Interviewer: How does an antibody grip a site where small hydrophobic patches lie among charged side chains that are costly to pull out of water? That is the problem on this bacterial DUF2493 domain-containing protein.

The target sequence: MRVFVCGGRGFTDRESLRSALDRIASGARIDVVIHGDAAGADRLAGEWARLSGIRELAFPADWERHGRAAGPIRNRRMLVEGEPDLVVAFPGGRGTANMMRQARAAGVPVLEPITASGETSGR

The starting antibody Fv: VH: QVQLVQSGAEVKKPGSSVKVSCKASGYTFTSYLISWVRQAPGQGLEYLGYIDTDLGYSNYNDKFKGRVTITADKSTSTAYMELSSLRSEDTAVYYCARQAILRRYDLFDVWGQGTMVTVSS VL: DVVMTQSPLSLPVTLGQPASISCRSSQSVQLSEDKTLLYWFQQRPGQSPRRLIYKVSNRSSGVPDRFSGSGSGTDFTLKISRVEAEDVGVYYCMQGAQLPYTFGQGTKLEIK

Computed backbone of the complex, before any changes:
Amino acid sequence: MRVFVCGGRGFTDRESLRSALDRIASGARIDVVIHGDAAGADRLAGEWARLSGIRELAFPADWERHGRAAGPIRNRRMLVEGEPDLVVAFPGGRGTANMMRQARAAGVPVLEPITASGETSGR
Amino acid sequence: QVQLVQSGAEVKKPGSSVKVSCKASGYTFTSYLISWVRQAPGQGLEYLGYIDTDLGYSNYNDKFKGRVTITADKSTSTAYMELSSLRSEDTAVYYCARQAILRRYDLFDVWGQGTMVTVSS
Amino acid sequence: DVVMTQSPLSLPVTLGQPASISCRSSQSVQLSEDKTLLYWFQQRPGQSPRRLIYKVSNRSSGVPDRFSGSGSGTDFTLKISRVEAEDVGVYYCMQGAQLPYTFGQGTKLEIK
């Protein structure tokens, strides 16, 4: 299973992210963790992958080349080039919302393990 | 009927540029990437790159070292491939092909008819 | 880049007989359990390529059931159970697992 992780650059809840990814990994083998190589959720997902011995695939946004379109372009590249089977979205802003919209439009399931209330779920 | 219709054959001198068009019809243009593939006479197929027709992002095969530019015009449902600094080895038939964004494994289900580009002195 | 190697490069076949084309990749083209991005294309004389098979074994719409694909890992096969005159042309495998996408050299199928 190819898992793409997204969330806010200000997301710092390492324990919640680890718990969510551990639960997912217990139900199915994860072959690669894909992320946008940003601070926050992306960095924590990369740390989890390395500690778990799972390969990671990074898609950094090129803000200098694409300006305001860099986030949406990077998100599309992750869908087209990364081929995720599942998107795991942690709390975040417009970039995370854009990723979830694109994933749903592409028929890729989206899991939000942490709600706006901070409650951990299997959603 | 889904179609990709390309511009006509071109004869070019070394060092010049060529721009090939690919007009899409019969489907939603922004729902598919457009990719370019070439075939030198008597040779196999070689991938050049793609354009995301919705976002305008292009990705290129590094082999062409910045000589290729792929663009799209949503208003005319047309993609373009421009190859600069032409050499005799760029003589080939150039094809466009579409790739579904929503079914990412659905590669190259429809091809254009091809455009012969001849580079000679 | 992933190198795709086809065998044979020339395949003379008697009408009505089976044909088999091999394709080998220099590295795995399997992204996940059900996501092996290996494709087969047919190019008839003077025509554009036509997709026959996607994801190893799935026939594209309108492709006769005498065409079948199989394989795993780095080794893949296209089979034609009974060759017909309309099957003359060049057959290419392609990997879609990583950019740039790469094609095999082609196999020219001819009727003896």
């Amino acid at each position: 299973m190819r898992v793409f992780v997204c969330g806010g650059r200000g997301f710092t809840d390492r324990e919640s992210l680890r718990s969510a990814l551990d639960r997912i990994a217990s139900g199915a083998r994860i072959d690669v963790v894909i992320h946008g190589d940003a601070a926050g959720a992306d960095r924590l997902a990369g740390e989890w992958a390395r500690l778990s011995g799972i390969r990671e695939l990074a898609f950094p946004a090129d803000w200098e080349r694409h300006g305001r379109a860099a986030g949406p372009i990077r998100n599309r590249r992750m869908l087209v080039e990364g081929e995720p089977d599942l998107v795991v979205a942690f709390p975040g802003g417009r970039g995370t919302a854009n990723m979830m919209r694109q994933a749903r439009a592409a028929g890729v399931p989206v899991l939000e393990p942490i709600t706006a209330s901070g409650e951990t779920s299997g959603r | 009927q889904v179609q990709l219709v390309q511009s006509g054959a071109e004869v070019k001198k070394p060092g010049s540029s060529v721009k090939v068009s690919c007009k899409a019809s019969g489907y939603t243009f922004t729902s598919y990437l457009i990719s370019w593939v070439r075939q030198a006479p008597g040779q196999g197929l070689e991938y050049l790159g793609y354009i995301d027709t919705d976002l305008g992002y292009s990705n290129y095969n590094d082999k062409f070292k910045g000589r290729v530019t792929i663009t799209a015009d949503k208003s005319t449902s047309t993609a373009y491939m421009e190859l600069s600094s032409l050499r005799s080895e760029d003589t080939a038939v150039y094809y466009c092909a579409r790739q579904a964004i929503l079914r990412r494994y659905d590669l190259f289900d429809v091809w254009g008819q091809g455009t012969m580009v001849t580079v000679s002195s | 880049d992933v190198v795709m190697t086809q065998s044979p490069l020339s395949l003379p076949v008697t009408l009505g007989q089976p044909a088999s084309i091999s394709c080998r990749s220099s590295q795995s083209v399997q992204l996940s359990e059900d996501k092996t991005l290996l494709y087969w294309f047919q190019q008839r004389p003077g025509q554009s390529p036509r997709r026959l098979i996607y994801k190893v074994s799935n026939r594209s719409s309108g492709v006769p059931d005498r065409f079948s694909g199989s394989g795993s890992g780095t080794d893949f096969t296209l089979k034609i159970s009974r060759v017909e005159a309309e099957d003359v042309g060049v057959y290419y495998c392609m990997q879609g697992a990583q950019l740039p996408y790469t094609f095999g050299q082609g196999t020219k199928l001819e009727i003896k």

Designer: It has to cover the patches while giving each buried charge a partner. All structures and outcomes here are predicted, with nothing measured. Numbering runs sequentially along each chain, without an antibody scheme. Binder residues carry VH or VL; the others belong to the target.

Interviewer: What's the binding verdict on leucine in place of VH Tyr50?

Designer: Favorable: stronger predicted binding, making this the running best. The CDR-H2 tyrosine hydrogen-bonds to target Glu81, whereas leucine only grazes Val80. VH Tyr57 shifts its hydrogen bond from Arg77 to Glu81 and settles against Arg76 and Val80. That rearrangement may outweigh the losses, which include VH Asp54's salt bridge to Arg76.

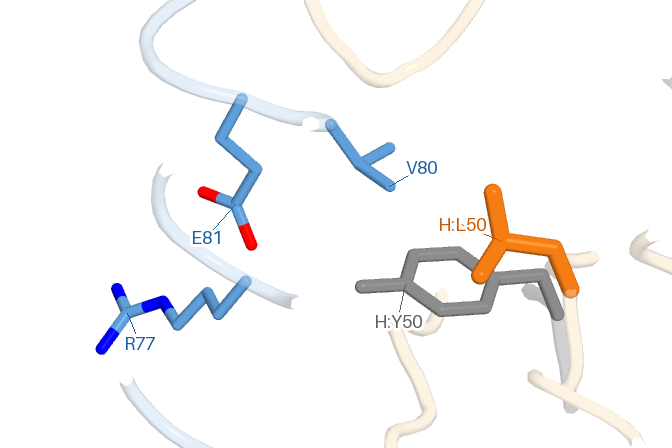
Leucine (orange) in place of VH Tyr50 (gray), with target Arg77, Val80 and Glu81 in blue. Only one of the repeated predictions is pictured each time, with dashes for its possible hydrogen bonds; some don't hold up in repeat predictions, and the text doesn't count them.

Interviewer: Where does the design with serine in place of VH Asp52 land relative to the running best?

Designer: Far below it, with no reliable pose predicted. This CDR-H2 aspartate lies against target Arg76 and forms a salt bridge, which neutral serine presumably cannot replace.

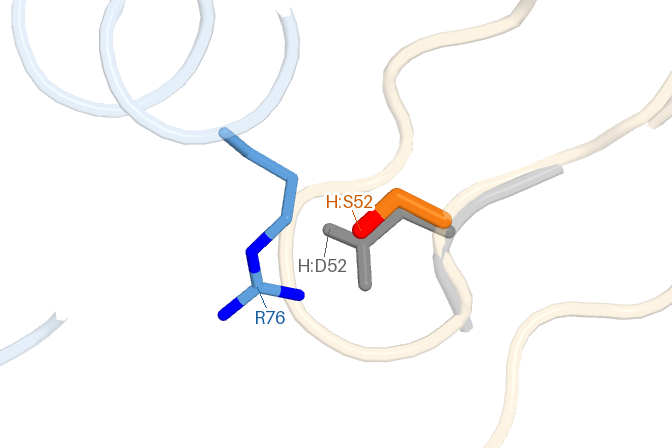
Serine in place of VH Asp52, overlaid on the earlier pose beside target Arg76.

Interviewer: Is the design with serine in place of VH Leu107 a stronger binder?

Designer: Yes, it is predicted to be stronger, and the mutation stays. Neither residue at this CDR-H3 position keeps contact with the target, so the effect is probably indirect. VH Ile101 and VH Leu102 now meet target Leu79, and the latter also reaches Glu83. Meanwhile, VH Arg104 releases Leu79, and VH Asn59 loses its hydrogen bond to Glu81.

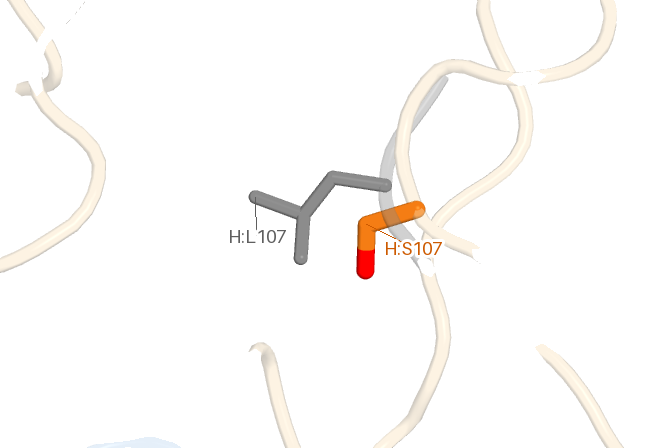
Serine in place of VH Leu107, with no target residue close enough to draw.

Interviewer: Does serine in place of VH Ala100 hurt binding?

Designer: Yes, it hurts predicted binding. This CDR-H3 position makes no lasting target contact either way, but the newly gained packing on Leu79 and Glu83 disappears. Gains elsewhere, including a salt bridge from VL Lys35 to Glu83, apparently fail to compensate.

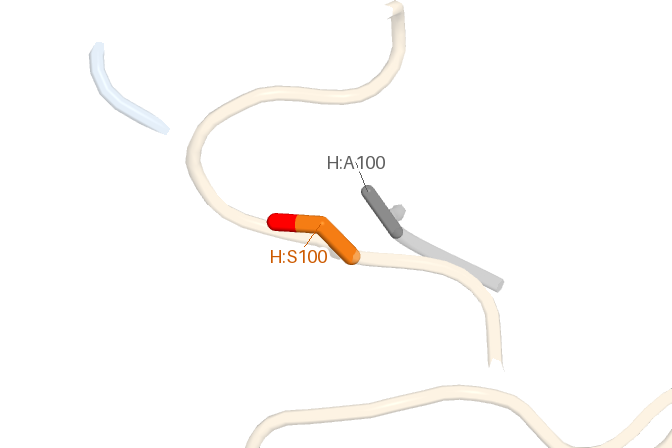
Serine in place of VH Ala100, with no target residue within drawing range.

Interviewer: Assess whether serine in place of VH Arg104 is likely to gain or lose affinity.

Designer: It is expected to gain, and becomes the running best. Arginine in this CDR-H3 position forms a salt bridge with target Glu83 and a hydrogen bond to Pro84's backbone. Serine gives those up, keeps the main-chain hydrogen bond to Glu83 and adds one from its hydroxyl. Glu83 also exchanges VH Arg103 for VL Lys35 as a salt-bridge partner, so it may simply be less crowded.

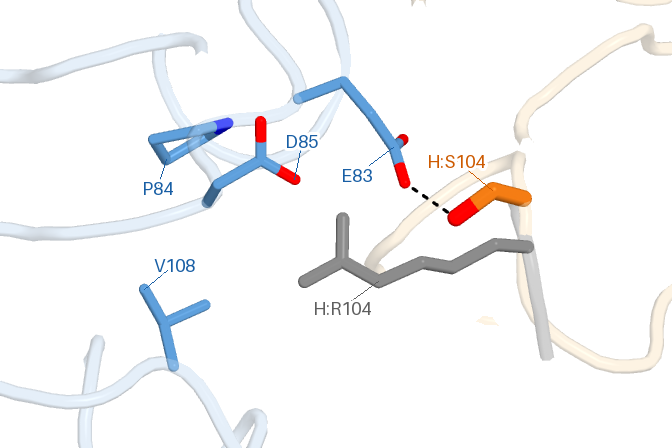
Serine in place of VH Arg104, near target Glu83, Pro84, Asp85 and Val108.

Interviewer: What's the verdict on alanine in place of VL Ser32?

Designer: Unfavorable: weaker computed binding. Both residues rest against target Arg2 from CDR-L1, so the contacts don't explain the loss.

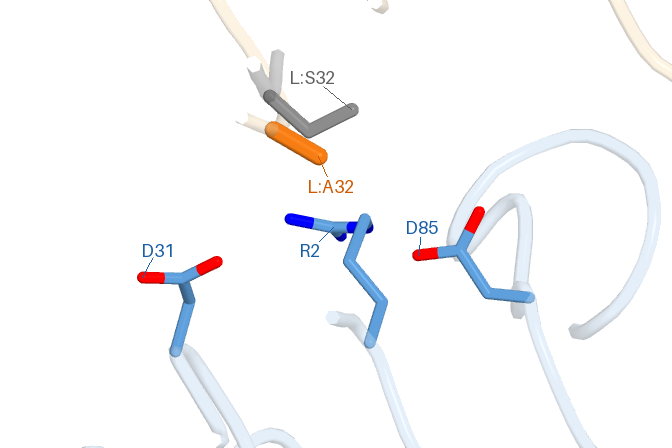
Alanine in place of VL Ser32, near target Arg2, Asp31 and Asp85.

Interviewer: Where does methionine in place of VH Tyr57 land?

Designer: Far below the running best, and the predicted pose is uncertain. This CDR-H2 tyrosine spans target Arg76, Arg77, Val80 and Glu81, hydrogen-bonding to the last. Flexible methionine has neither the broad ring nor the hydroxyl, and either loss could matter.

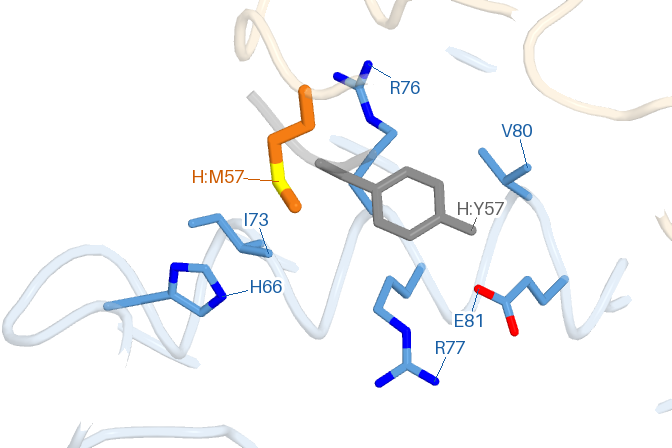
Methionine in place of VH Tyr57, with target residues including Arg76, Arg77, Val80 and Glu81.

Interviewer: Take arginine in place of VH Ser104, glutamate in place of VH Tyr105, asparagine in place of VH Asp106 and leucine in place of VH Ser107. Is that a stronger binder?

Designer: No, it is predicted to bind about as well, so the running best stands. Arginine forms salt bridges with target Glu83 and Asp85, while VL Lys35 loses its bridge to Glu83. The tyrosine's faint touch on Ala106 and Gly107 goes, and the other two positions still lack stable contacts. These CDR-H3 mutations may offset one another, but their effects can't be separated.

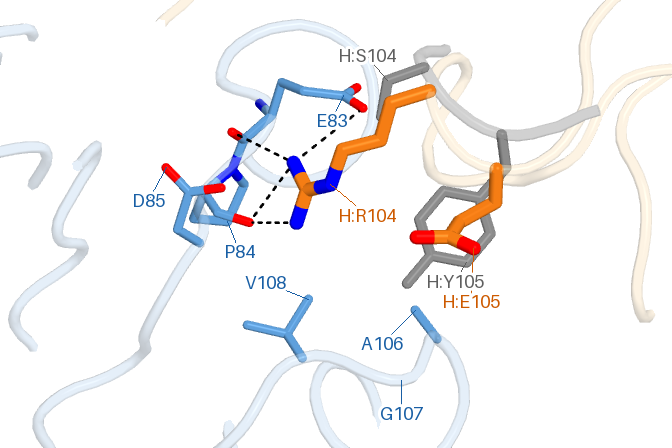
Arginine in place of VH Ser104 and glutamate in place of VH Tyr105, near target Glu83, Asp85, Ala106 and Gly107.

Interviewer: Now take tryptophan in place of both VH Leu55 and VH Tyr57, methionine in place of VL Leu31 and valine in place of VL Leu99. Does that hurt binding?

Designer: Yes, severely in the prediction, which finds no dependable pose. The original CDR-H2 pair covers the target helix around Arg76, while VL Leu31 touches Glu83 and VL Leu99 touches Glu81. Two tryptophans might crowd that helix, but no single mutation can be blamed.

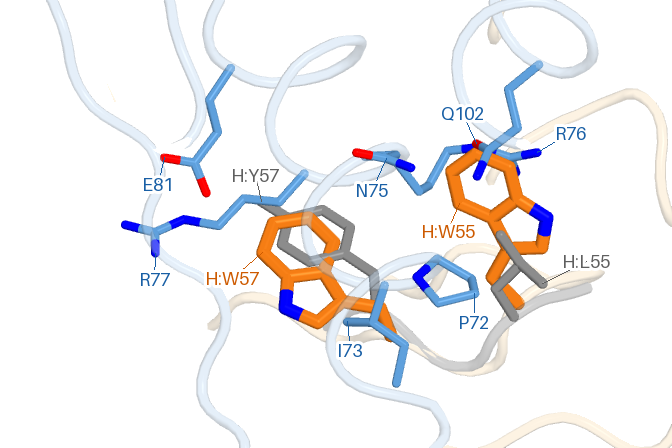
Tryptophan in place of VH Leu55 and VH Tyr57, overlaid on the earlier pose near target Pro72, Arg76, Arg77 and Glu81.

Interviewer: Assess proline in place of both VH Leu33 and VH Leu102, glycine in place of VH Arg103 and arginine in place of VH Ser104. Gain or loss?

Designer: A large loss of affinity is expected, with no trustworthy pose. In the running best, VH Leu33 touches target Val80, VH Leu102 covers the patch around Leu79, and the next two residues hydrogen-bond to Val80, Glu81 and Glu83 between them. Proline restricts a backbone and glycine loosens it, so together they may distort the loops.

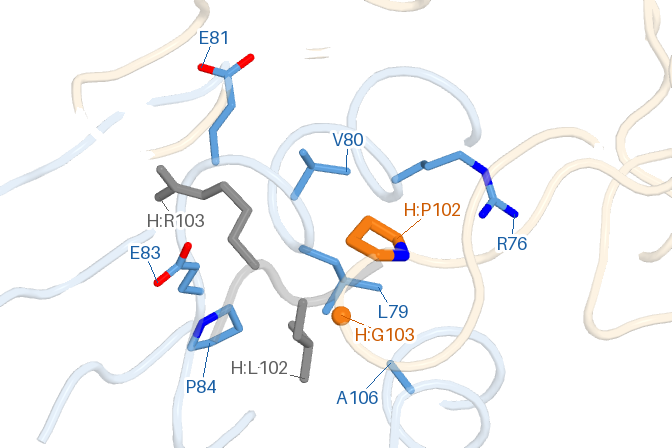
Proline in place of VH Leu102 and glycine in place of VH Arg103, near target Leu79, Val80, Glu81 and Glu83.

Interviewer: What's the verdict on proline in place of VH Thr53, serine in place of VH Ala100, asparagine in place of VH Asp106 and valine in place of VL Gln30?

Designer: Favorable: stronger modelled binding, and all four carry forward. None of these positions holds a target contact before or after, but VH Asp54 regains its salt bridge to Arg76, and VL Ser32 hydrogen-bonds to Asp85. The loops may be better positioned. No mutation gets individual credit, and the serine is unfavorable alone in an earlier background.

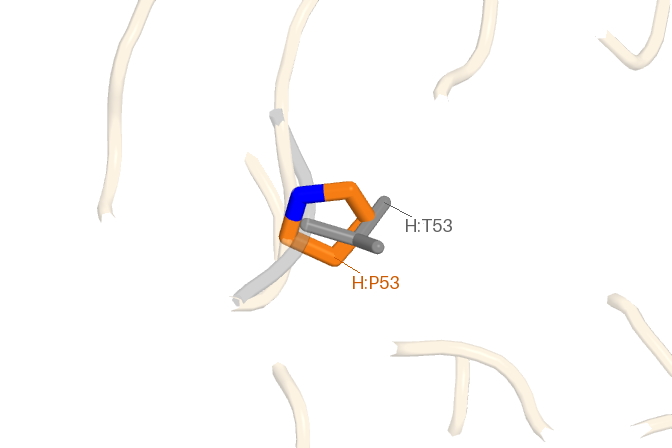
Proline in place of VH Thr53, with no target residue near enough to show.

Interviewer: Where does leucine in place of VH Asp52 land?

Designer: Far below the running best, without a convincing predicted pose. Leucine resembles aspartate in shape but cannot form its salt bridge with target Arg76. Since serine also fares badly, the charge probably matters.

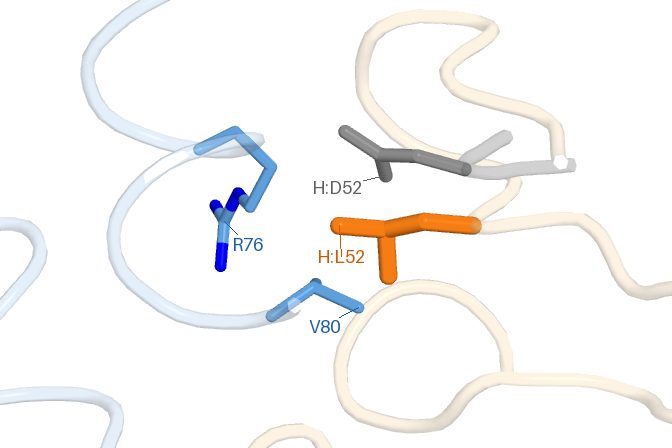
Leucine in place of VH Asp52, near target Arg76 and Val80.

Interviewer: Is the design with tyrosine in place of VH Leu102 a stronger binder?

Designer: No, it is predicted to be weaker. Leucine fits against target Leu79, Glu83, Ala106 and Val108. Tyrosine reaches Pro84 and hydrogen-bonds to its backbone but leaves Leu79 and Ala106, apparently a poor exchange for that hydrophobic packing.

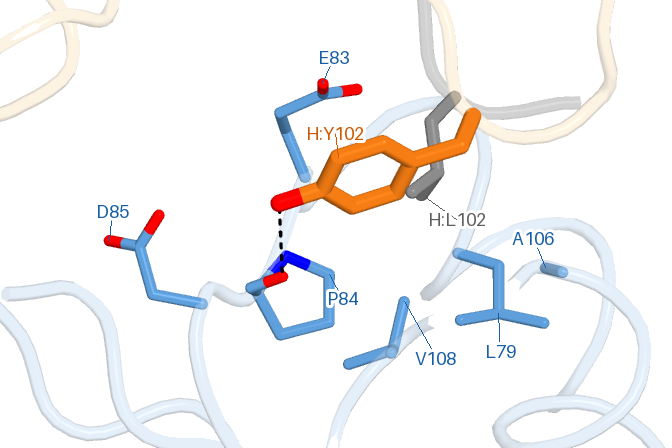
Tyrosine in place of VH Leu102, near target Leu79, Pro84, Ala106 and Val108.

Interviewer: Does tyrosine in place of VH Leu33 hurt binding?

Designer: Yes, computed binding falls sharply, and the pose is unresolved. This CDR-H1 leucine makes a nonpolar contact with target Val80, where a longer ring with a polar tip may not fit.

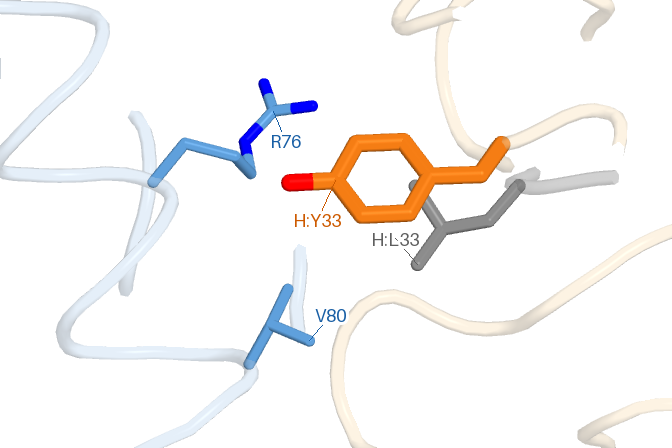
Tyrosine in place of VH Leu33, near target Arg76 and Val80.

Interviewer: Is valine in place of VH Leu55 likely to gain or lose affinity?

Designer: Likely neither; predicted affinity holds, and leucine stays. Both branched side chains reach target Pro72 and Arg76, which may be enough. Elsewhere, VH Arg103 gains contact with Val80, and VL Ser32 loses its hydrogen bond to Asp85.

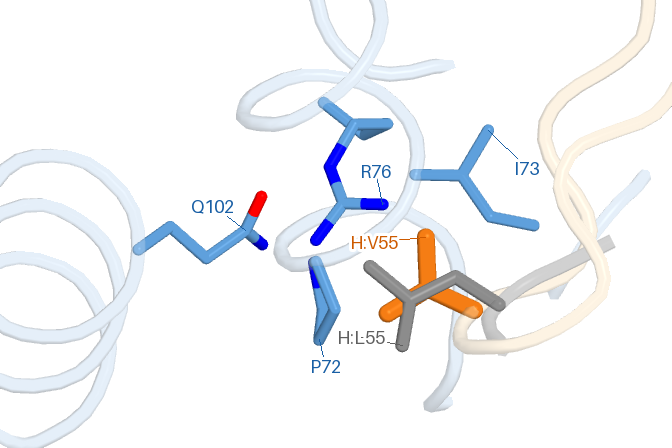
Valine in place of VH Leu55, near target Pro72, Ile73, Arg76 and Gln102.

Interviewer: What's the verdict on alanine in place of VH Leu55?

Designer: Unfavorable: much weaker predicted binding. Alanine still touches target Arg76 but falls short of Pro72. The changes elsewhere match those with valine, which points to the missing nonpolar bulk as the likely cause.

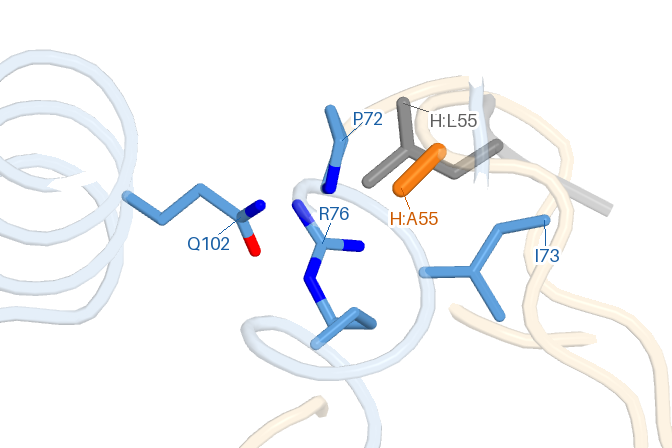
Alanine in place of VH Leu55, near target Pro72, Ile73, Arg76 and Gln102.

Interviewer: Where does phenylalanine in place of VH Leu102 land?

Designer: Far below the running best in the prediction. It touches target Leu79, Glu83, Ala106 and Val108 just as leucine does, so the contacts offer no explanation. Taken with tyrosine, it suggests that a flat ring suits this spot poorly.

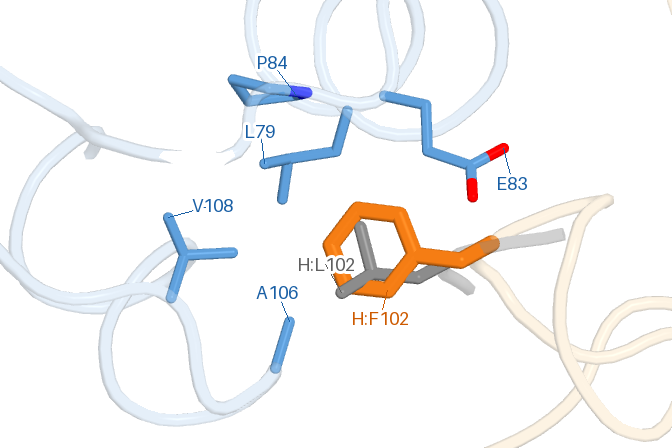
Phenylalanine in place of VH Leu102, near target Leu79, Glu83, Ala106 and Val108.

Interviewer: Which design is best overall?

Designer: The one carrying VH Leu50, VH Pro53, VH Ser100, VH Ser104, VH Asn106, VH Ser107 and VL Val30. It is predicted to bind far better than the start, with a confidently modelled interface.

Its sequence: VH: QVQLVQSGAEVKKPGSSVKVSCKASGYTFTSYLISWVRQAPGQGLEYLGLIDPDLGYSNYNDKFKGRVTITADKSTSTAYMELSSLRSEDTAVYYCARQSILRSYNSFDVWGQGTMVTVSS VL: DVVMTQSPLSLPVTLGQPASISCRSSQSVVLSEDKTLLYWFQQRPGQSPRRLIYKVSNRSSGVPDRFSGSGSGTDFTLKISRVEAEDVGVYYCMQGAQLPYTFGQGTKLEIK

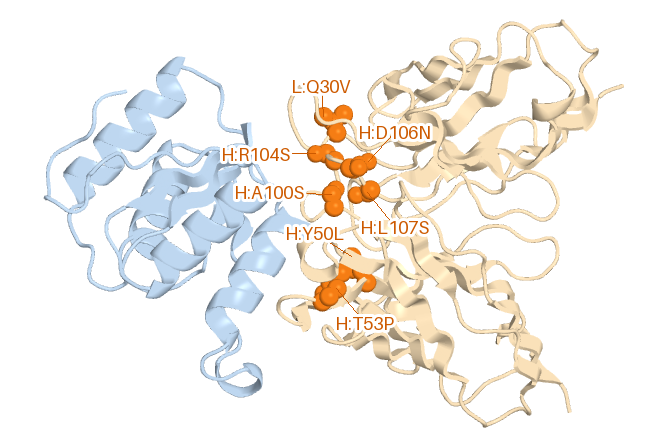
The final complex, with the target pale blue, the binder pale orange and side chains that differ from the start as orange spheres.

Interviewer: What does this target want from a binder?

Designer: The predictions favor paired charges around closely fitted nonpolar contacts. Target Arg76 wants an acid, VH Asp52, with VH Asp54 as a more dispensable second partner. Along that helix, they favor the ring and hydroxyl of VH Tyr57, leucine or valine at VH position 55 against Pro72, and VH Leu33 against Val80. Aliphatic VH Leu102 suits the patch of Leu79, Ala106 and Val108.

At the acidic loop, the favored arrangement is small, polar VH Ser104 on Glu83, backbone hydrogen bonds from CDR-H3, and VL Lys35 and VL Ser32 reaching Asp85. Positions with little direct contact also count, probably by placing their neighbors. The predictions argue against neutralizing VH Asp52, shrinking VH Leu55 to alanine, trading VH Tyr57 for methionine, or putting aromatic rings in place of VH Leu33 or VH Leu102.